Antibody Fv design against an L,D-TPase catalytic domain-containing protein

The target is an L,D-TPase catalytic domain-containing protein from Jeotgalibacillus, possibly a single domain of it: MTLWIDVSVPKRELTLYDASEVIKRYPIAVGKMLTPTPRGNYMIVNKEENPGGPYGDMWMGLSKPHYGIHGTDNPASIGTEASQGCIRMYNEDAVELAYTVPLGTNVYIHN

The starting Fv, numbered sequentially along each chain, is: VH: QVQLVQSGPEVKKPGASVKVSCKASGYTSNDAKISWVRQAPGQGLEWLGWINVFNGKTNYAQKFQGRVTMTTDTSTSTASMELRSLRSDDTAVYYCARRELAILIIIGGRRTVKDIPWGQGTLVTVSS VL: DIQMTQSPVSLSASVGDRVTITCRASQSIRKFLNWYQQKPGRAPKLLIYYADLSVTGGPSRFSGRGSETEFSLTISSLQPEDFATYYCQQFYSGRWTFGQGTKLEIK

Structure prediction before any mutation:
Amino acid sequence: MTLWIDVSVPKRELTLYDASEVIKRYPIAVGKMLTPTPRGNYMIVNKEENPGGPYGDMWMGLSKPHYGIHGTDNPASIGTEASQGCIRMYNEDAVELAYTVPLGTNVYIHN
Amino acid sequence: QVQLVQSGPEVKKPGASVKVSCKASGYTSNDAKISWVRQAPGQGLEWLGWINVFNGKTNYAQKFQGRVTMTTDTSTSTASMELRSLRSDDTAVYYCARRELAILIIIGGRRTVKDIPWGQGTLVTVSS
Amino acid sequence: DIQMTQSPVSLSASVGDRVTITCRASQSIRKFLNWYQQKPGRAPKLLIYYADLSVTGGPSRFSGRGSETEFSLTISSLQPEDFATYYCQQFYSGRWTFGQGTKLEIK
């Protein structure tokens, strides 16, 4: 099993893969034009249940400092370019993803 | 599989201190925490605090602030809890438990989590 | 701190019975609630994580449900080994709190 995460900024979609196979797709929010979500290859380096406030029920930190994949206290923003650069998910999606992927899981953010 | 093995029982007089150790078998992530929980005879479970085993950061229950100190020794994978100024109502079994994110395991489409280990408990008796 | 209140405090039941134990939080804890089983002289054992996730390899007769402030643990058909004390525990805050426990005894 070789889990990795694909993030399409223009589609506002996060896809969980096992090698070449799609496991699940999630709608996400991405960064605003002036605070864009950083493109590149990263990995999940830490996780925190109930980080509080705008981060909702789950935080997954990326190897790029100050950036993460997290839940939200504003589910209406999912599917939009509303964040300060982090990747937002519905809370149940963020929790499911965090409980599924280990630390060190690769995250590819593109377009 | 992670196992937590605690130090043996202690008998103390009021005003003394006690130190209970908890040794983890195997390595944990740098995000692993050890919680300490106690249970007085015939009573429920009471949380004392946690310590991060890699960076030494702590969070103590307000009731025990000033009386409890938690430490780690990463070379031996051992967490310790010291409770000072003991009173008779500190008589309890003291447990360590690992606090880390659950690991989701899917078997035949069912979504389950890996067990989270607890130590066997350490009886601390405080009597005159 | 977040208060957890279990009901009932004790319960008598027979092998084969279906039982439900409830747990109420003093504020919303979303789904950050665990259930434990404890037998005399033994450490607590995790039964349910995050309100409704079972432990791998554990008995399927245990199930959890609930969110926000109201939670329940159901045992669908009691077995002799299920007579124990059950605790709920919130992990929504950085400071764990436990319910007072529900003792399940043989009728």

All structures and outcomes here are computed predictions, and none has been tested by experiment.

The first mutant is heavy G108R, at a CDR-H3 glycine with no stable contact to the target. The replacement is computed to be neutral, so the starting design remains the template, the best so far and the basis for the next mutant. The arginine finds no steady partner either.

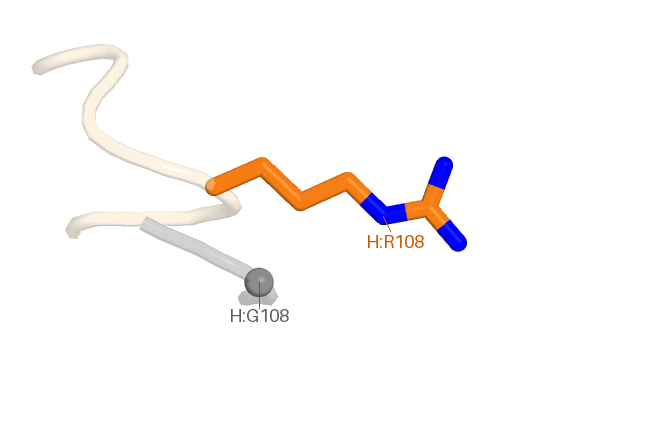
Heavy G108R, with the old residue gray and the new one orange; target residues, blue in these close-ups, are too distant to be drawn. Here and below, any dashes link polar atoms that lie close in one sampled model; only those that persist from model to model count as bonds in the text.

In heavy D31Y + heavy I103V + light F32Y, heavy D31 and I103 start out grazing target K47 and Y99 respectively, while light F32 lies against target N50 and D57. The combination is computed to be unfavorable. No reliable pose emerges, so the contacts cannot explain the loss.

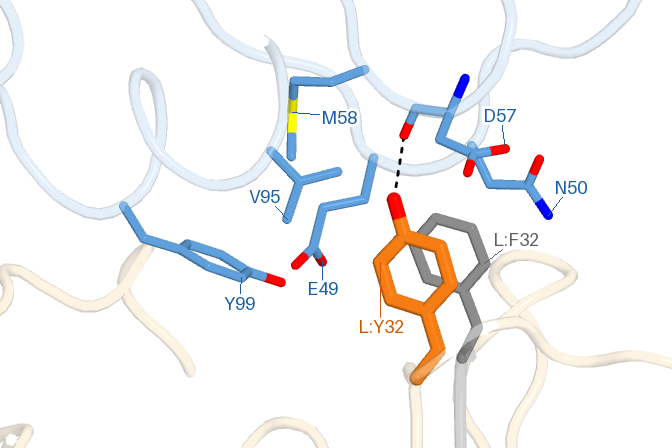
Light F32Y, with target N50, D57 and neighbors.

Heavy L101H + I107T + G108R alters a leucine resting on target K47, E49, M58 and Y99, plus two CDR-H3 residues without stable contacts. This mutant is computed to be strongly favorable and becomes the template. The histidine trades target E49 for A98, while heavy T107 and R108 remain unengaged. Heavy D31 gains a salt bridge to target K47 and joins heavy F54 against target L103, though light Y49 and L53 each lose a contact. Better seating of the heavy loops may be responsible, but no single replacement can be credited.

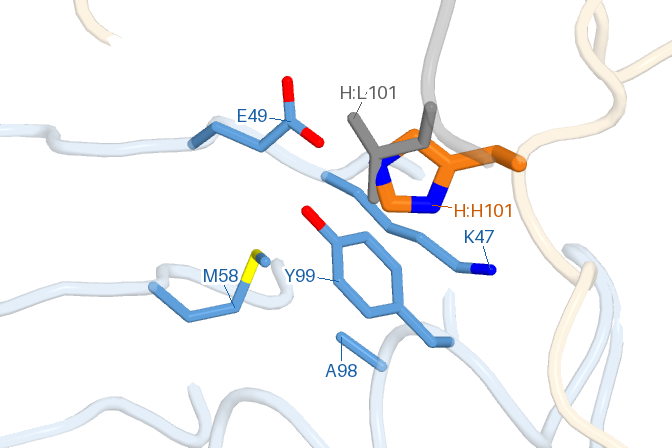
Heavy L101H, with target K47, E49, M58, A98 and Y99.

Heavy I103L changes a residue that now packs against target Y99 and shares a backbone hydrogen bond with it. The result is computed to be favorable, and the leucine is carried forward. Both interactions persist, and heavy K33 gains a salt bridge to target E49, while heavy H101 leaves target K47 and Y99. Moving the branch away from the backbone may let the loop settle more comfortably.

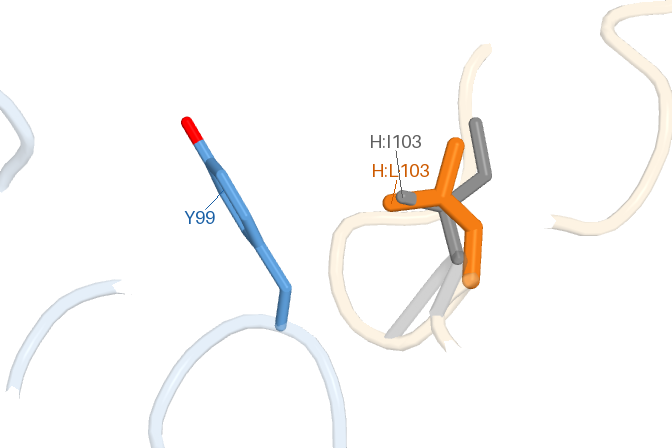
Heavy I103L, with target Y99.

Next comes heavy L104Y + heavy R111H + light F91Y. Heavy L104 packs on target Y99 and bonds to its backbone, heavy R111 pairs with target E96, and light F91 brushes target E49 and Y99. Together they are computed to be strongly unfavorable. Both tyrosines add contacts, but the salt bridge to target E96 becomes a hydrogen bond, and heavy K33, F54 and A102 lose their partners. Extra bulk and the lost charge could both contribute.

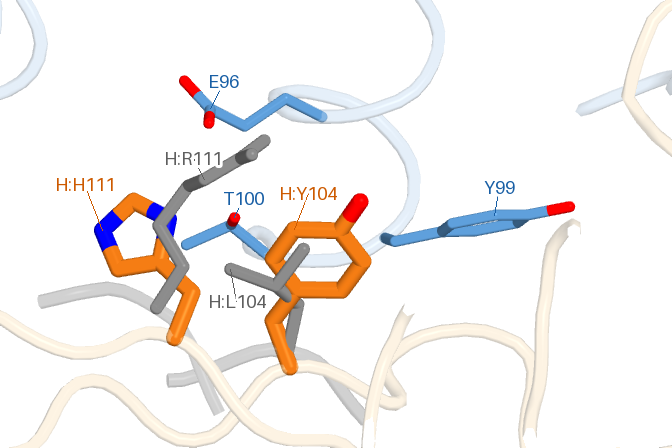
Heavy L104Y + R111H, with target E96, Y99 and T100.

Heavy I106M replaces a side chain lying against target I23 and E96. The computed outcome is essentially unchanged, and the template stays. Methionine keeps both contacts and reaches target T100, perhaps offsetting that gain with its greater flexibility.

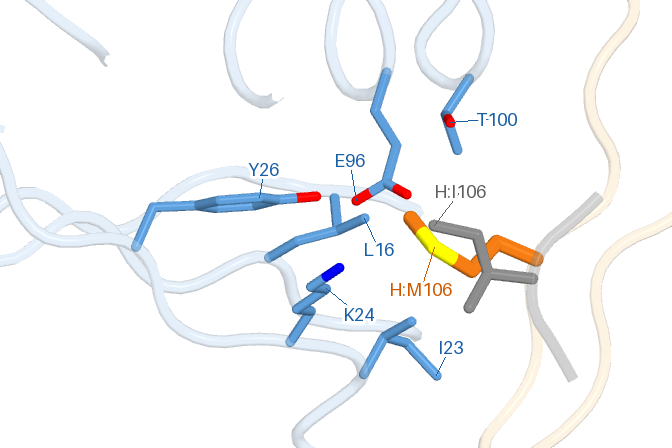
Heavy I106M, with target I23, E96, T100 and neighbors.

Heavy F54P + R99D + I106N involves the CDR-H2 ring on target L103, an arginine paired with target E49, and the isoleucine on target I23 and E96. The set is computed to be highly unfavorable. Proline still meets target L103, but aspartate has no partner and asparagine only skims target I23. The pose moves, and heavy L104 loses target Y99. Reversing a charge near a glutamate and making a packing residue polar are both plausible causes.

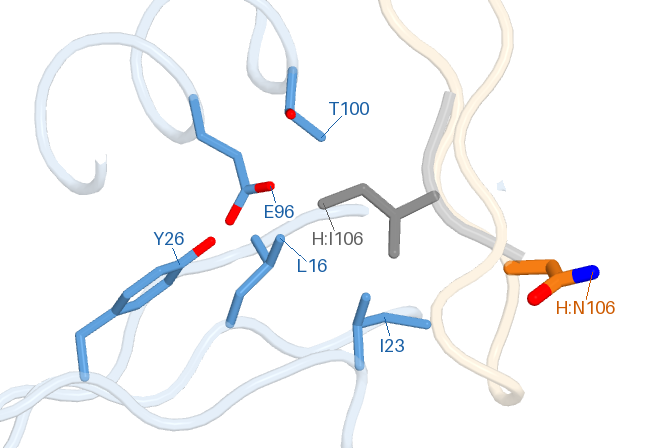
Heavy I106N, with target I23, E96, T100 and neighbors.

In light F32I + Y49L + S93N, the two aromatics rest on target D57 and Y99 respectively, and the serine has no lasting contact. An unfavorable outcome is computed. Neither aliphatic replacement holds the target, the asparagine hardly reaches target N50, and light Y50 and Y92 also lose packing. The broad rings probably span gaps that smaller side chains cannot.

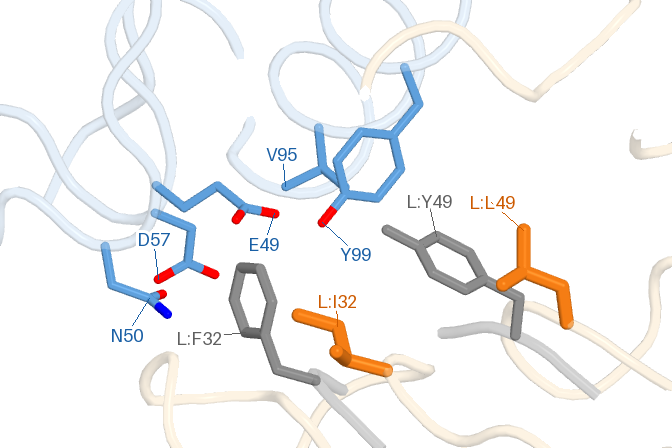
Light F32I + Y49L, with target D57, Y99 and neighbors.

Heavy I106Y puts a ring in place of the isoleucine touching target I23 and E96. It is computed to be unfavorable. Only the contact with target I23 survives, suggesting that a rigid aromatic fits this spot poorly.

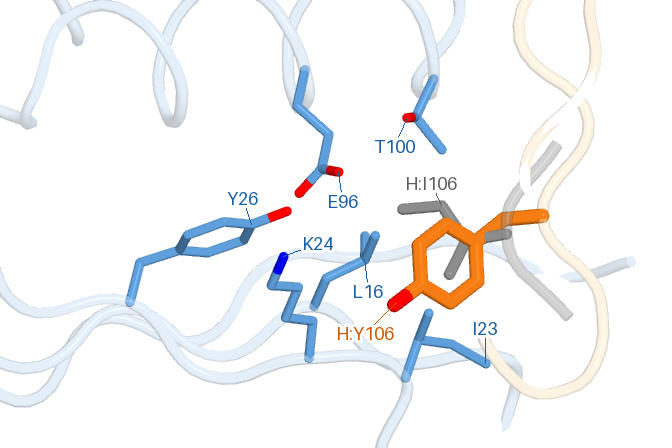
Heavy I106Y, with target I23, E96, T100 and neighbors.

Heavy L103T exchanges the leucine that packs on and hydrogen bonds to target Y99. The replacement is computed to be very unfavorable. Threonine loses the backbone bond and most of the packing, and the salt bridges from heavy D31 and K33 disappear. A short, polar side chain branched beside the backbone seems unable to hold the loop in place.

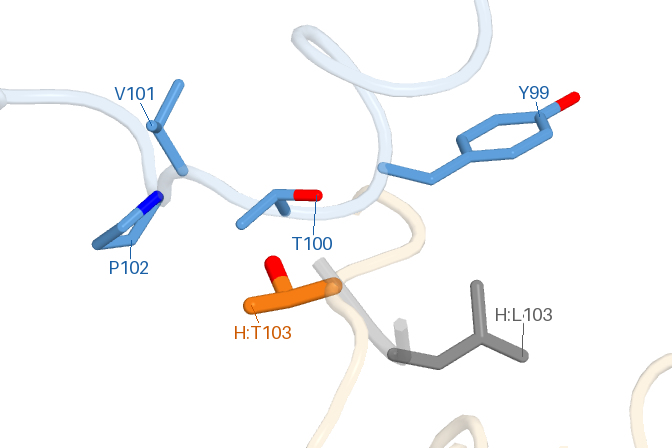
Heavy L103T, with target Y99, T100, V101 and P102.

Heavy A102L enlarges an alanine sitting against target P102. Here the computed effect is strongly unfavorable. Leucine adds target V101, but heavy K33, F54 and I106 lose contacts, and heavy R111 ends up near the like charge of target K24. The larger side chain probably wedges the surfaces apart.

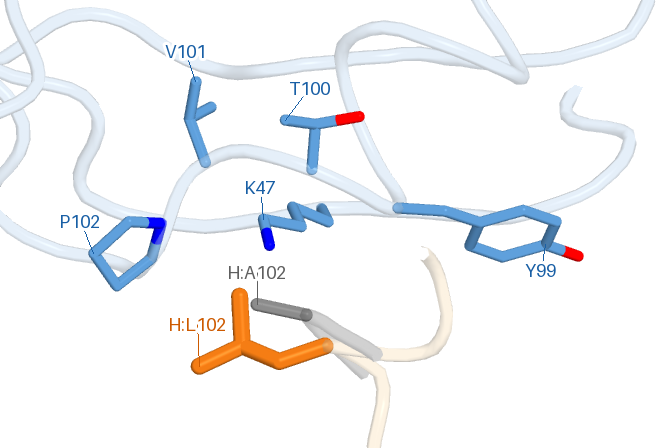
Heavy A102L, with target V101, P102 and neighbors.

Heavy F54Y + R99A + L104M changes residues that engage target L103, E49 and Y99 respectively. This combination is computed to be very unfavorable. Tyrosine and methionine preserve the old contacts, with methionine adding target E96, but target E49 loses its salt bridges to both heavy R99 and K33. Lost charge pairing is the likeliest explanation, although it is not tested alone.

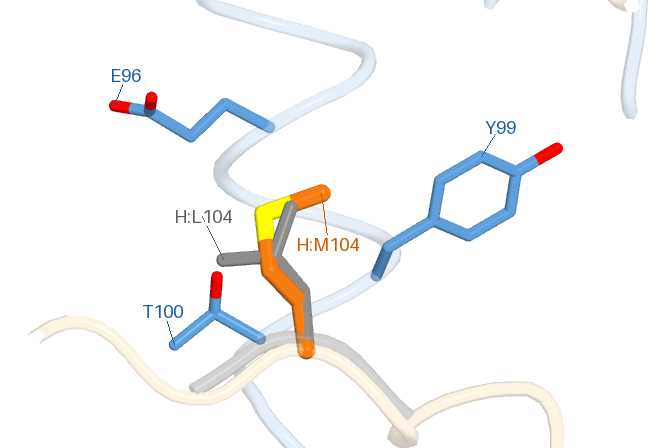
Heavy L104M, with target E96, Y99 and T100.

Heavy L104E introduces a charge where leucine packs on target Y99 and bonds to its backbone. It is computed to be strongly unfavorable. Glutamate makes only glancing contact, the backbone bond goes, and heavy K33 and F54 disengage. An acid is probably ill suited to covering an aromatic ring, especially near target E96.

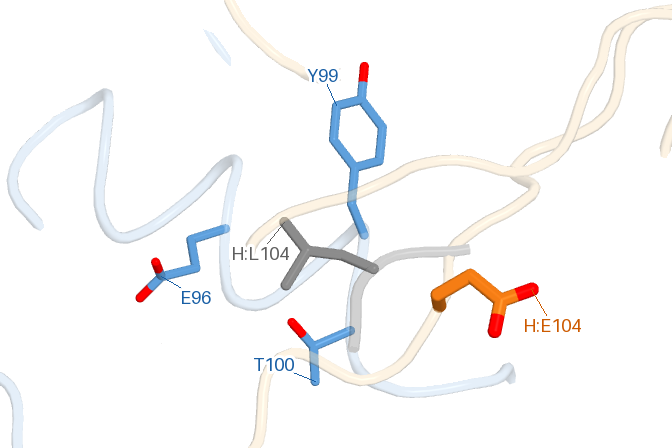
Heavy L104E, with target E96, Y99 and T100.

Heavy I106L moves the branch point of the side chain against target I23 and E96. The change is computed to be favorable and enters the template. Leucine adds target T100, and heavy R108 now forms a salt bridge with target E21. Methionine also reaches target T100 without benefit, so leucine's shape or the new salt bridge more likely accounts for the gain.

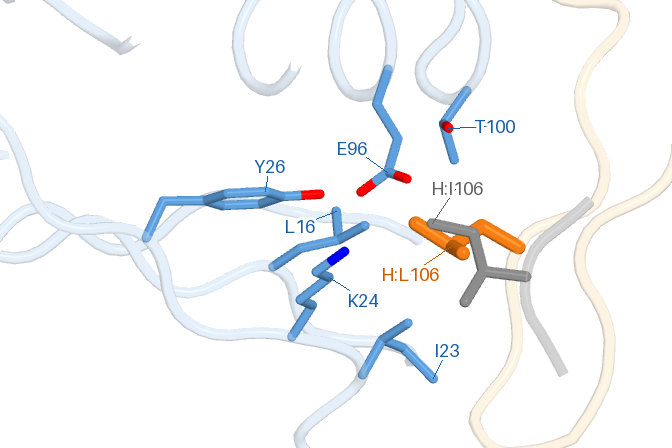
Heavy I106L, with target I23, E96, T100 and neighbors.

In heavy D31I + heavy L104N + light F91Y, heavy D31 starts on target K47 and L103, heavy L104 on target E96 and Y99, and light F91 at the fringe of target E49 and Y99. The mutant is computed to be highly unfavorable. Isoleucine makes no steady contact, asparagine merely grazes target M1 and T100, and tyrosine packs on target E49. The pose shifts, and new contacts from light Y50 apparently cannot make up for the lost heavy-chain anchors.

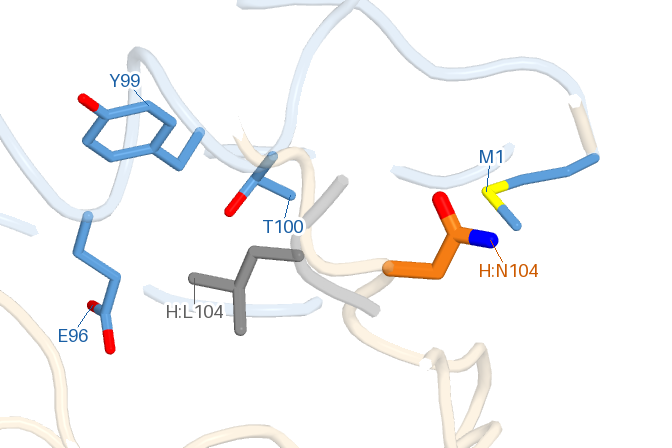
Heavy L104N, with target M1, E96, Y99 and T100.

Heavy F54N removes the ring that leans on target L103. It is computed to be about neutral and is not carried forward. Asparagine scarcely reaches that leucine, implying that this packing contributes little by itself.

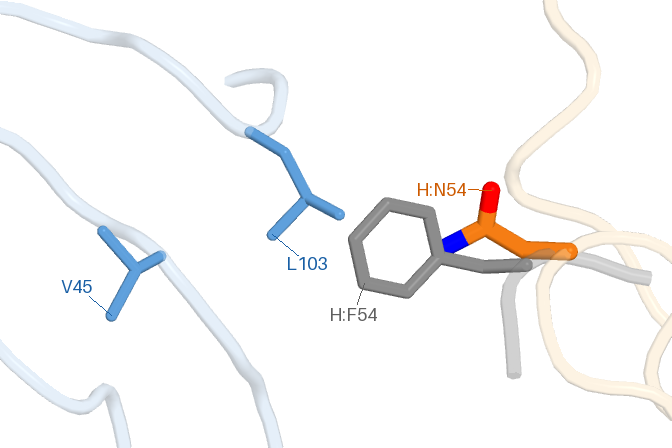
Heavy F54N, with target V45 and L103.

Heavy T107V swaps a hydroxyl for a methyl on a residue just brushing target M1 and I23. The outcome is computed to be unfavorable. Valine has no stable contact, while a few are gained elsewhere, so the contacts do not explain the loss.

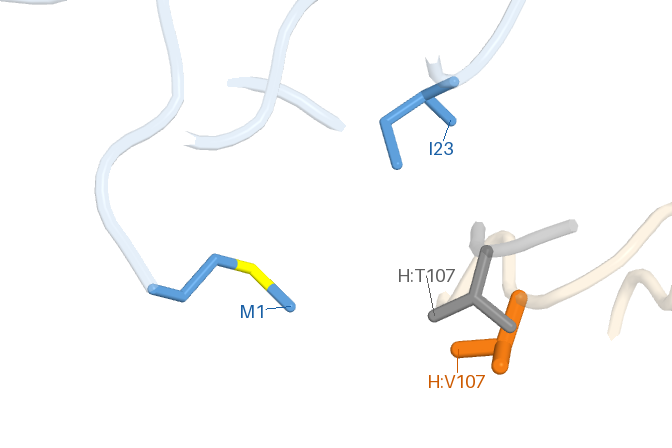
Heavy T107V, with target M1 and I23.

The best design carries heavy L101H + I103L + I106L + I107T + G108R. It is computed to be much more favorable than the start, with a confidently predicted interface: VH: QVQLVQSGPEVKKPGASVKVSCKASGYTSNDAKISWVRQAPGQGLEWLGWINVFNGKTNYAQKFQGRVTMTTDTSTSTASMELRSLRSDDTAVYYCARREHALLILTRGRRTVKDIPWGQGTLVTVSS VL: DIQMTQSPVSLSASVGDRVTITCRASQSIRKFLNWYQQKPGRAPKLLIYYADLSVTGGPSRFSGRGSETEFSLTISSLQPEDFATYYCQQFYSGRWTFGQGTKLEIK

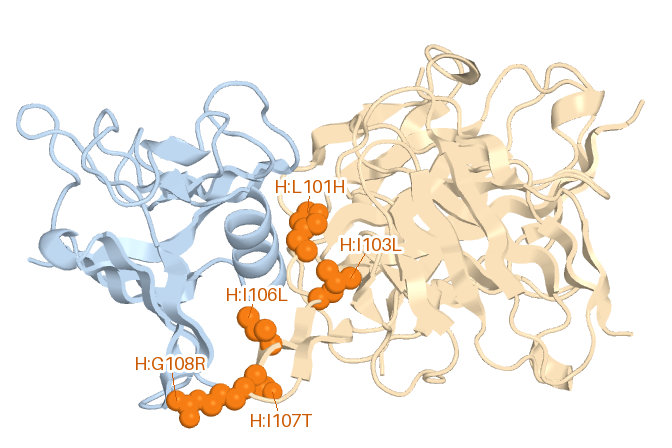
The final complex, with the target pale blue, the Fv pale orange and the changed side chains as orange spheres.

The predictions favor an interface centered on target Y99. Leucines at heavy 103 and 104 pack against it and bond to its backbone, while light Y49 and Y50 add aromatic packing. Nearby, the preference is for a small alanine at heavy 102 against target P102, leucine at heavy 106 against target I23, E96 and T100, and threonine over valine at heavy 107. Heavy H101 arrives with the largest gain, but its own share is unknown.

Around that center, the predictions favor complementary charges: heavy K33 and R99 for target E49, heavy D31 for target K47, heavy R108 for target E21, heavy R111 for target E96, and light R30 and K31 for target D57 and E92. Light F32 and Y92 cover target D57 and N50, while heavy 54 tolerates losing its ring. The changes to avoid are polar or charged side chains at heavy 103 and 104, bulk at heavy 102, an aromatic at heavy 106 and, on the evidence of combined replacements only, removing heavy R99 or the rings at light 32 and 49. Added local contacts do not rescue the mutants that lose the salt bridges to target E49.